Scientist: The surface our minibinder covers on its target, a GrpB family protein, spans helices, strands and loops, mixing aromatic and charged side chains.

The target is: MGDMPVEVVEYDPTWPHKFDEQRDELSHLLEPWLQSAIEHVGSTSVPGLAAKPIIDIAAPVTALHEARAAVSVLEQRTWCYWADDPNQTWRLWFLHPRPDARTHHLYLIPHDDPHLHELLAFRDHLRAHADVRHRYAALKTALAQEHRGNRNAYTAAKTEFVAEVLSMHGLQLQPRTAPC

The 74-residue starting binder is: MSEEEFLLEIFLDFAEEFIEEAEKEGKKLSEEDKEEIKELAKKYAKAMLNSDLDLLELYISRNGIKEKVKELAR

Structure prediction before any mutation:
């Protein structure tokens, strides 16, 4: 039984509504642990950006240790906890309604963890800057084609783009020469 | 090749690059350390396959491997 491939599609204007539906239920369910508003993150949170049609949700919570109590509550509501996530040092990751047919991801992240800021900053920058958004969409198209045969574009994705976007929101930028 | 195989190659390449960098700096990693780093890279590849945080997830995961090498290298 293999994973179902999830294709990049054009922006769907119903995605904010799909987020809102889950946010409302999750706000009640997670109330004991929430520290601030639940956020729509990832590429489906950026109007006009082609994306895999998965609604990514970040819930800012108390300390991660305390938030682990939410796992059983969420699993009773078809949020499948991914226990093997190597990022468990800063998030608890859930897939909904099933790993092999997911439509939503939920990340419980401590409200003061820098990764939460990075997720929001990346989203906000793409929302605000059409030129950056167009570059990102082009990279994602190249990465989808790389899945079908071109590895060099995927390797390049680890480089300048993400670091540039994050540096605009307070992360340290490497010194660079600006030759003409 | 499949997306899973492609991502696995990418993350194992990250692991090898950081292991080589540490050894060029004179740090020491046992074969057990190197296997632990490679197993972590495989977990990141699987996480990346299922993630829709896109290039941000790649950036974060690469740094996670780098930090693991720094943790184990003596």
């Amino acid at each position: 039984m293999g994973d179902m491939p999830v294709e990049v599609v054009e922006y769907d204007p119903t995605w904010p509504h799909k987020f809102d539906e889950q946010r409302d239920e999750l706000s009640h369910l997670l109330e004991p642990w929430l520290q601030s508003a639940i956020e729509h993150v990832g590429s489906t949170s950026v109007p006009g950006l082609a994306a895999k049609p998965i609604i990514d949700i970040a819930a800012p919570v108390t300390a991660l240790h305390e938030a682990r109590a939410a796992v059983s509550v969420l699993e009773q509501r078809t949020w499948c906890y991914w226990a093997d996530d190597p990022n468990q040092t800063w998030r608890l990751w859930f897939l909904h309604p099933r790993p092999d047919a997911r439509t939503h991801h939920l990340y419980l992240i401590p409200h003061d963890d820098p990764h939460l800021h990075e997720l929001l900053a990346f989203r906000d920058h793409l929302r605000a800057h059409a030129d950056v958004r167009h570059r990102y969409a082009a990279l994602k198209t190249a990465l989808a084609q790389e899945h079908r045969g071109n590895r060099n574009a995927y390797t390049a994705a680890k480089t300048e783009f993400v670091a540039e976007v994050l540096s605009m929101h307070g992360l340290q930028l490497q010194p660079r020469t600006a030759p003409c | 090749m499949s997306e899973e195989e492609f991502l696995l190659e990418i993350f194992l390449d990250f692991a090898e690059e950081f292991i080589e960098e540490a050894e060029k700096e004179g740090k020491k990693l046992s074969e057990e350390d190197k296997e632990e780093i490679k197993e972590l890279a495989k977990k990141y590849a699987k996480a990346m396959l299922n993630s829709d945080l896109d290039l941000l997830e790649l950036y974060i995961s690469r740094n996670g491997i780098k930090e693991k090498v720094k943790e184990l290298a003596r």

Colleague: The structures and binding outcomes are all computed estimates; none has been measured. Each variant mutates the template, meaning the best binder so far.

Scientist: Take Lys46 to Asn with Asp54 to Ile. Lys46 rests on target Trp82; Asp54 bonds to target Tyr136 and Lys140. The effect on binding?

Colleague: Predicted to impair it. Asn46 only grazes Trp82, and Ile54 loses the hydrogen bond and salt bridge. Either site could be responsible.

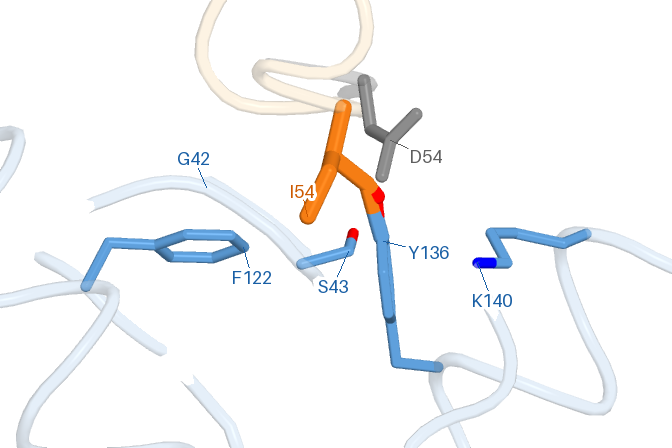
Asp54 to Ile near target Tyr136 and Lys140, with the old side chain gray, the new orange and target residues blue. Dashes in these pictures mark polar contacts in a single prediction; only those that persist from model to model count as bonds in the text.

Scientist: Leu56 touches target Leu119 and Phe122; Glu57 pairs with target Arg91. Does Leu56 to Phe with Glu57 to Lys weaken or strengthen association?

Colleague: Weakens it, as modelled. Phe56 adds contacts, while Lys57 switches to target Asp56 and Tyr107. Reversing the charge near Arg91 may contribute.

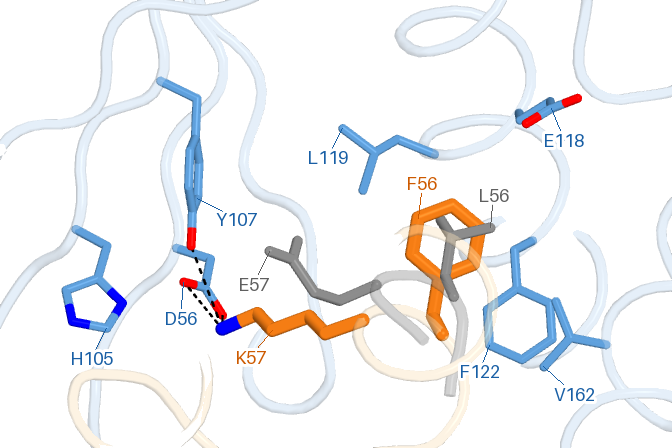
Leu56 to Phe and Glu57 to Lys, with target Asp56, Tyr107 and Phe122.

Scientist: Glu3 grazes target Lys52; Glu17 has no steady partner. Is Glu3 to Asn with Glu17 to Asp bad news for binding?

Colleague: Neither good nor bad, by prediction. Asn3 hydrogen-bonds to target Asp3 without evident benefit, so the template stays.

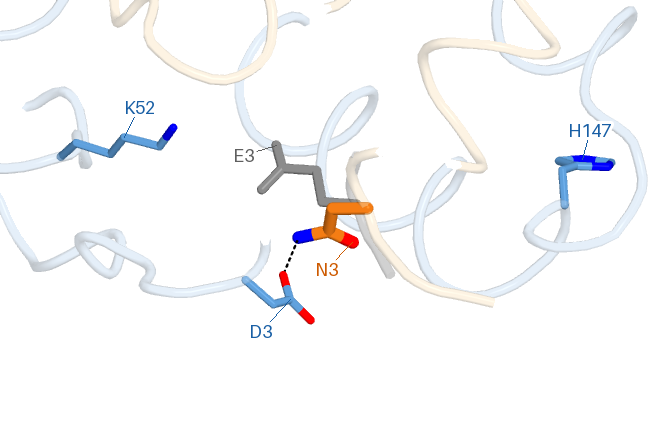
Glu3 to Asn, with target Asp3 and Lys52.

Scientist: Tyr44 meets target Pro86; Ile60 meets target Trp90 and His115. Briefly, Tyr44 to Val with Ile60 to Leu?

Colleague: Impairs predicted binding. Both keep their partners, so those contacts don't explain it.

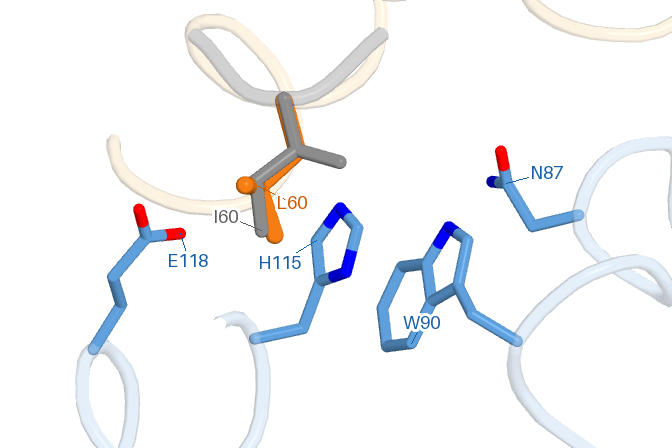
Ile60 to Leu, with target Trp90 and His115.

Scientist: Glu3 skims target Lys52, and Met48 has no lasting target contact. Does Glu3 to Ile with Met48 to Arg weaken or strengthen binding?

Colleague: Greatly weakens it in the prediction, leaving no reliable bound arrangement. A charge replacing methionine might disturb the binder's own packing, but neither mutation is isolated.

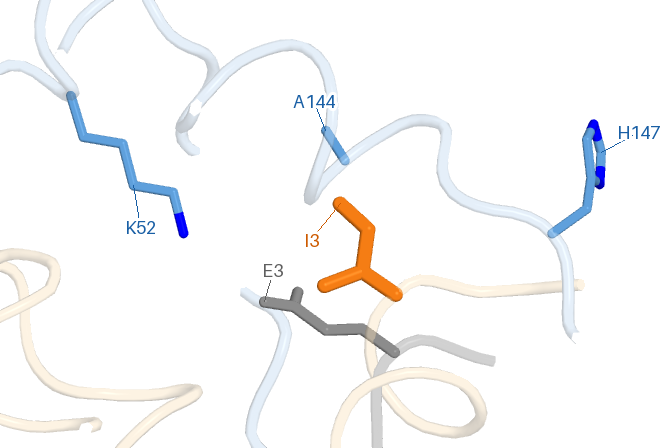
Glu3 to Ile, with target Lys52 and His147.

Scientist: Leu56 touches target Leu119 and Phe122; Tyr59 touches target Val162, Ala163 and Leu166. Is Leu56 to Phe with Tyr59 to Trp bad news?

Colleague: No, good news for predicted binding, and this becomes the template. Both rings, on the binder's third helix, reach target Glu118, though Trp59 loses tyrosine's partners. The contacts offer no clear explanation.

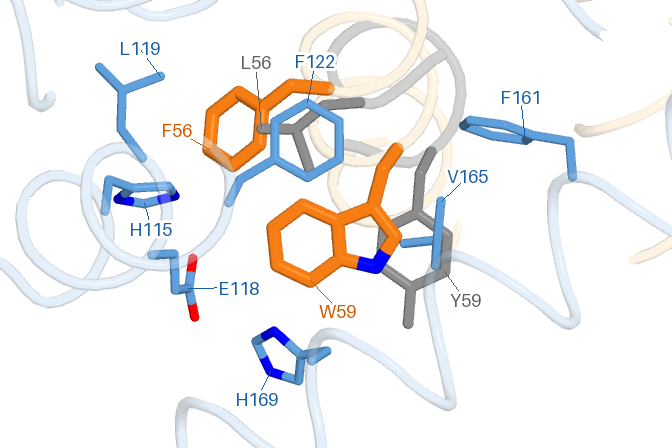
Leu56 to Phe and Tyr59 to Trp, with target Glu118, Leu119 and Phe122.

Scientist: Asp54 now bonds to target Ser43 and Lys140, while Trp59 leans on target Glu118. What about Asp54 to Gln with Trp59 to Tyr?

Colleague: Expected to impair binding. Tyr59 regains its earlier partners, but Gln54 only hydrogen-bonds to Lys140. Losing the binder loop's salt bridge may be the cost.

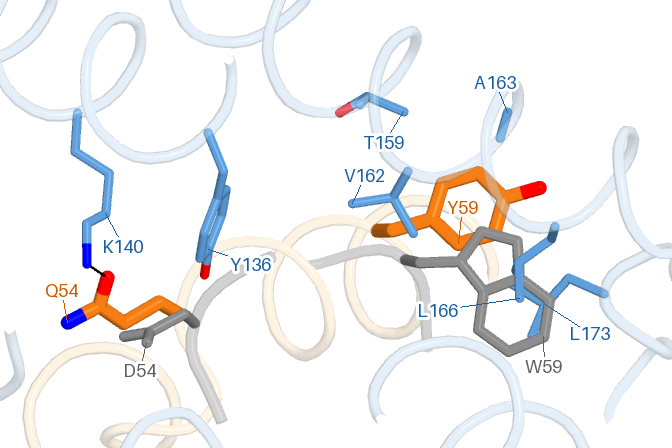
Asp54 to Gln and Trp59 to Tyr, with target Lys140 and Val162.

Scientist: Arg62 has no stable hold on the target. Does Arg62 to Pro weaken or strengthen association?

Colleague: Sharply weakens it, as computed. The binder shifts, and its Asp52 leaves target Ile54. Proline lacks the backbone hydrogen a helix needs, so it probably distorts the third helix.

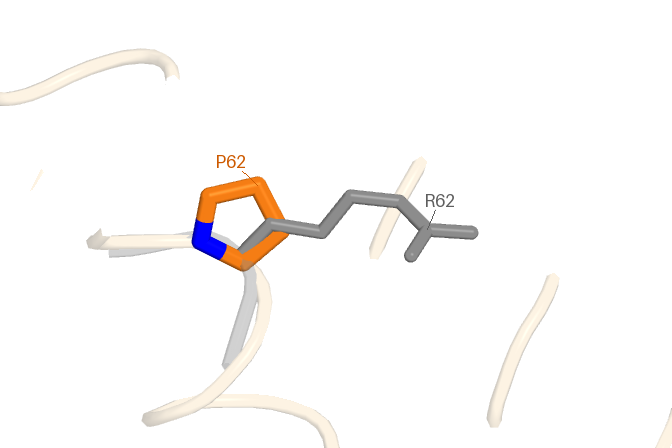
Arg62 to Pro, with the old binder overlaid on the new pose and no target residue near enough to draw.

Scientist: Lys43 touches target Pro86; Leu55 sits against target Tyr136 and Phe161. Is Lys43 to Val with Leu55 to His bad news?

Colleague: Yes, very bad for predicted binding, with no trustworthy placement of the binder. Polar histidine may suit those aromatic neighbors poorly, though Val43 could contribute.

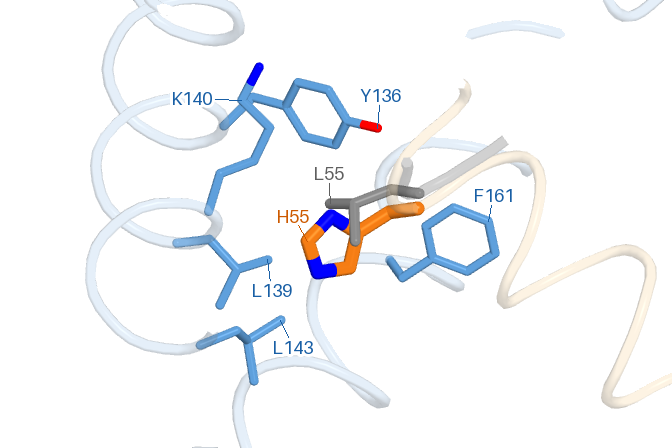
Leu55 to His, with target Tyr136 and Phe161.

Scientist: Asn50 lies against target Trp82 and Trp93, and Leu55 against target Tyr136 and Phe161. Briefly, Asn50 to Leu with Leu55 to Phe?

Colleague: Improves modelled binding, and both carry forward. Leu50 keeps the tryptophans, and its backbone hydrogen-bonds to target Arg102. Phe55 adds target Leu139, Lys140 and Lys158, the last also pairing with binder Asp54. Both mutations plausibly improve nonpolar packing.

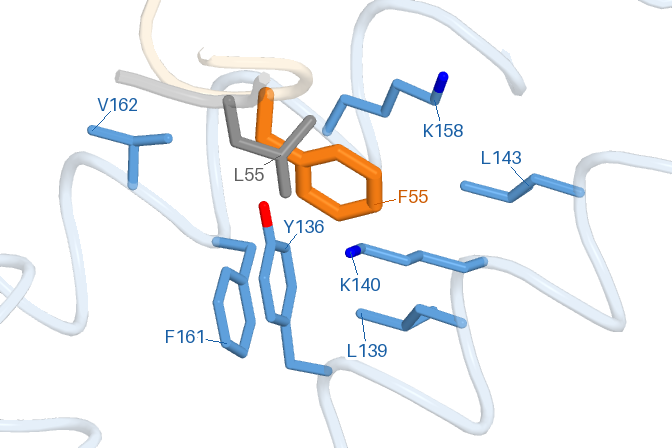
Leu55 to Phe, with target Tyr136, Leu139, Lys158 and Phe161.

Scientist: Phe56 contacts target Glu118, Leu119 and Phe122. Does reverting Phe56 to Leu weaken or strengthen association?

Colleague: Strengthens it, by prediction, giving a new template. Leu56 keeps Leu119 and Phe122, and binder Ile60 gains target His115. The smaller side chain may let the helix settle better.

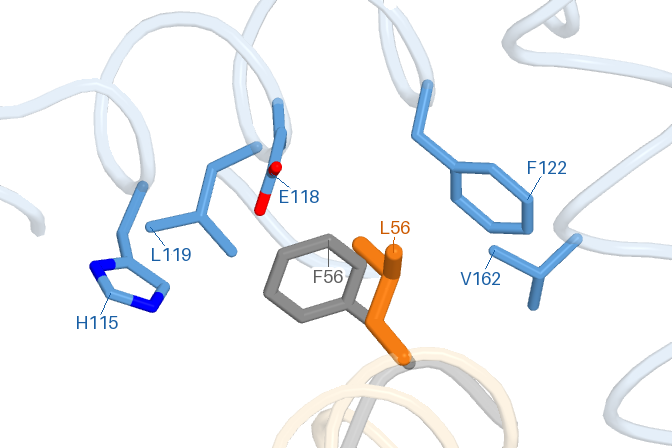
Phe56 to Leu, with target His115, Leu119 and Phe122.

Scientist: Lys43, on the second helix, rests on target Pro86. Is Lys43 to Trp bad news?

Colleague: Neither good nor bad for computed binding, so lysine stays. Tryptophan adds target Trp82 and Asp84, but extra contact here apparently buys little.

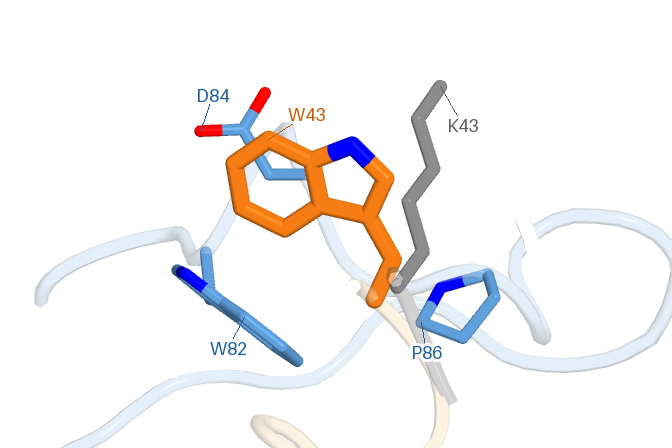
Lys43 to Trp, with target Trp82, Asp84 and Pro86.

Scientist: Phe55 nestles among target Tyr136, Leu139, Lys140, Lys158 and Phe161; Trp59 now touches target Thr159 and Val162. What about Phe55 to Ile with Trp59 to Tyr?

Colleague: Impairs expected binding. Ile55 retains only Tyr136 and Phe161, and Tyr59 has no steady partner. Shorter, branched isoleucine probably underfills the site.

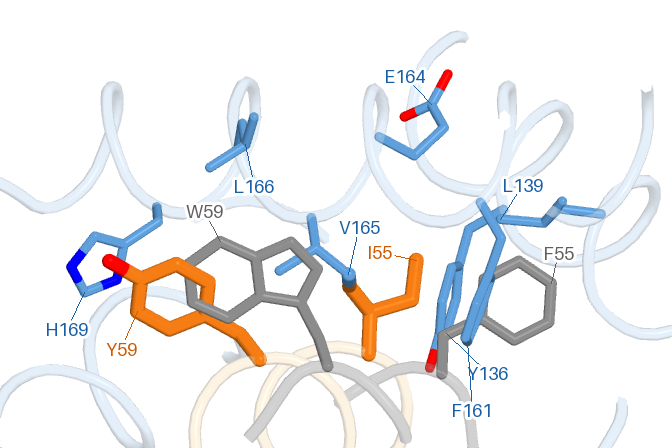
Phe55 to Ile and Trp59 to Tyr, with target Tyr136, Phe161 and Leu166.

Scientist: Does Trp59 to Tyr alone, beside target Thr159 and Val162, weaken or strengthen binding?

Colleague: Neither, as modelled, so tryptophan stays. Tyrosine keeps both partners and adds target Ala163, Leu166 and Leu173. Either ring seems adequate, which points to Ile55 in the previous variant.

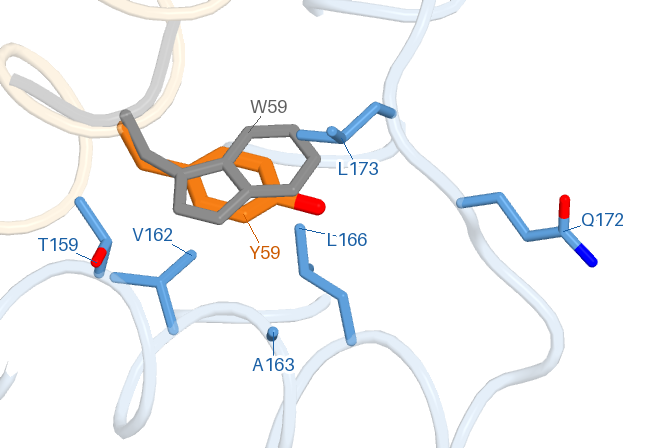
Trp59 to Tyr, with target Thr159, Val162 and Leu166.

Scientist: Is Phe55 to Leu, removing the ring from between target Tyr136 and Phe161, bad news?

Colleague: Yes, predicted binding falls steeply. Leu55 holds only target Tyr136 and Leu139, and binder Asp54 loses its salt bridge to target Lys158. The ring probably anchors this region across the target's helices.

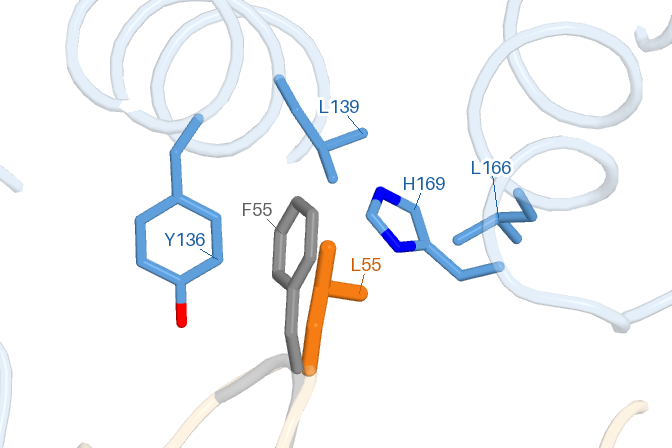
Phe55 to Leu near target Tyr136 and Leu139, with the old binder overlaid on the new pose.

Scientist: Glu67 just brushes target Thr177. Briefly, Glu67 to Asn and binding?

Colleague: No appreciable predicted effect, and the template stands. Asn67 only skims target Arg176 and Thr177, probably too peripheral to matter.

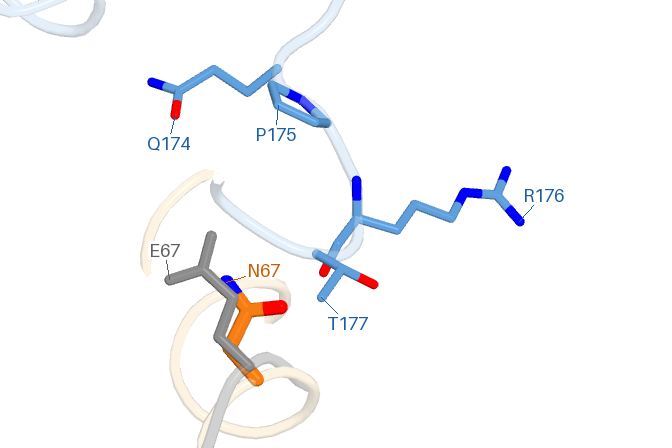
Glu67 to Asn, with target Arg176 and Thr177.

Scientist: Leu49 grazes target Asp3 and Arg102; Phe55 fills the site by target Tyr136 and Phe161. Does Leu49 to Tyr with Phe55 to Glu weaken or strengthen association?

Colleague: Weakens it greatly, by prediction. Tyr49 remains marginal. Glu55 bonds to target Tyr136 and Lys158 but loses target Leu139 and Phe161, while binder Asp54 loses Lys158. Polar bonds seemingly cannot replace the ring's packing, though Tyr49 may share the blame.

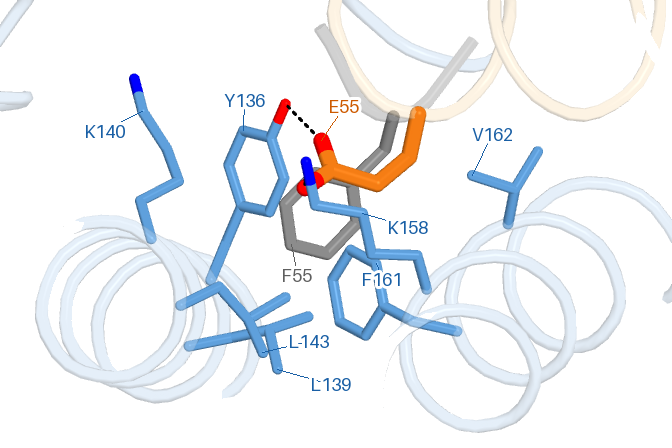
Phe55 to Glu, with target Tyr136, Lys158 and Phe161.

Scientist: Which design comes out best overall?

Colleague: The one carrying Asn50 to Leu, Leu55 to Phe and Tyr59 to Trp, predicted to bind far better than the start: MSEEEFLLEIFLDFAEEFIEEAEKEGKKLSEEDKEEIKELAKKYAKAMLLSDLDFLELWISRNGIKEKVKELAR

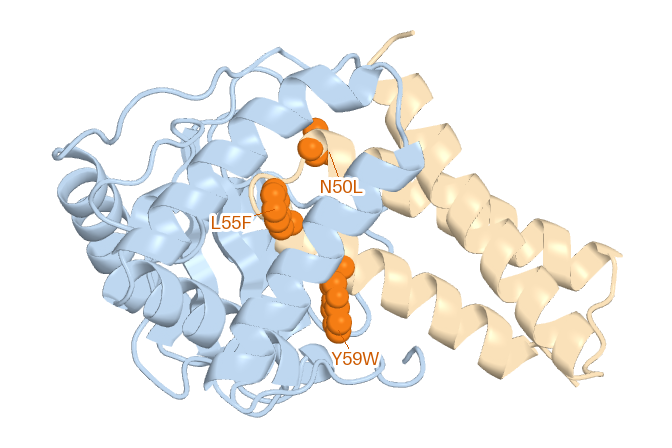
The final complex, target pale blue and binder pale orange, with side chains that differ from the start as orange spheres.

Scientist: What does this target want from a binder?

Colleague: Most clearly, the predictions favor phenylalanine at binder position 55, reaching target Tyr136, Leu139 and Phe161. Beside it they prefer leucine to phenylalanine at 56 and accept tryptophan or tyrosine at 59. Paired mutations suggest, less firmly, leucine at 50 against the target's tryptophans, and acidic side chains at 54 and 57 facing target Lys158 and Arg91.

Binder Phe6, Glu9 and Ile10 cover the patch around target Arg151 and Tyr154, and binder Leu53 meets target Tyr107 and Leu119, though no variant tests them. The predictions favor keeping Tyr44, Met48 and Ile60, again on paired evidence, and avoiding proline within the third helix or smaller or polar side chains at 55.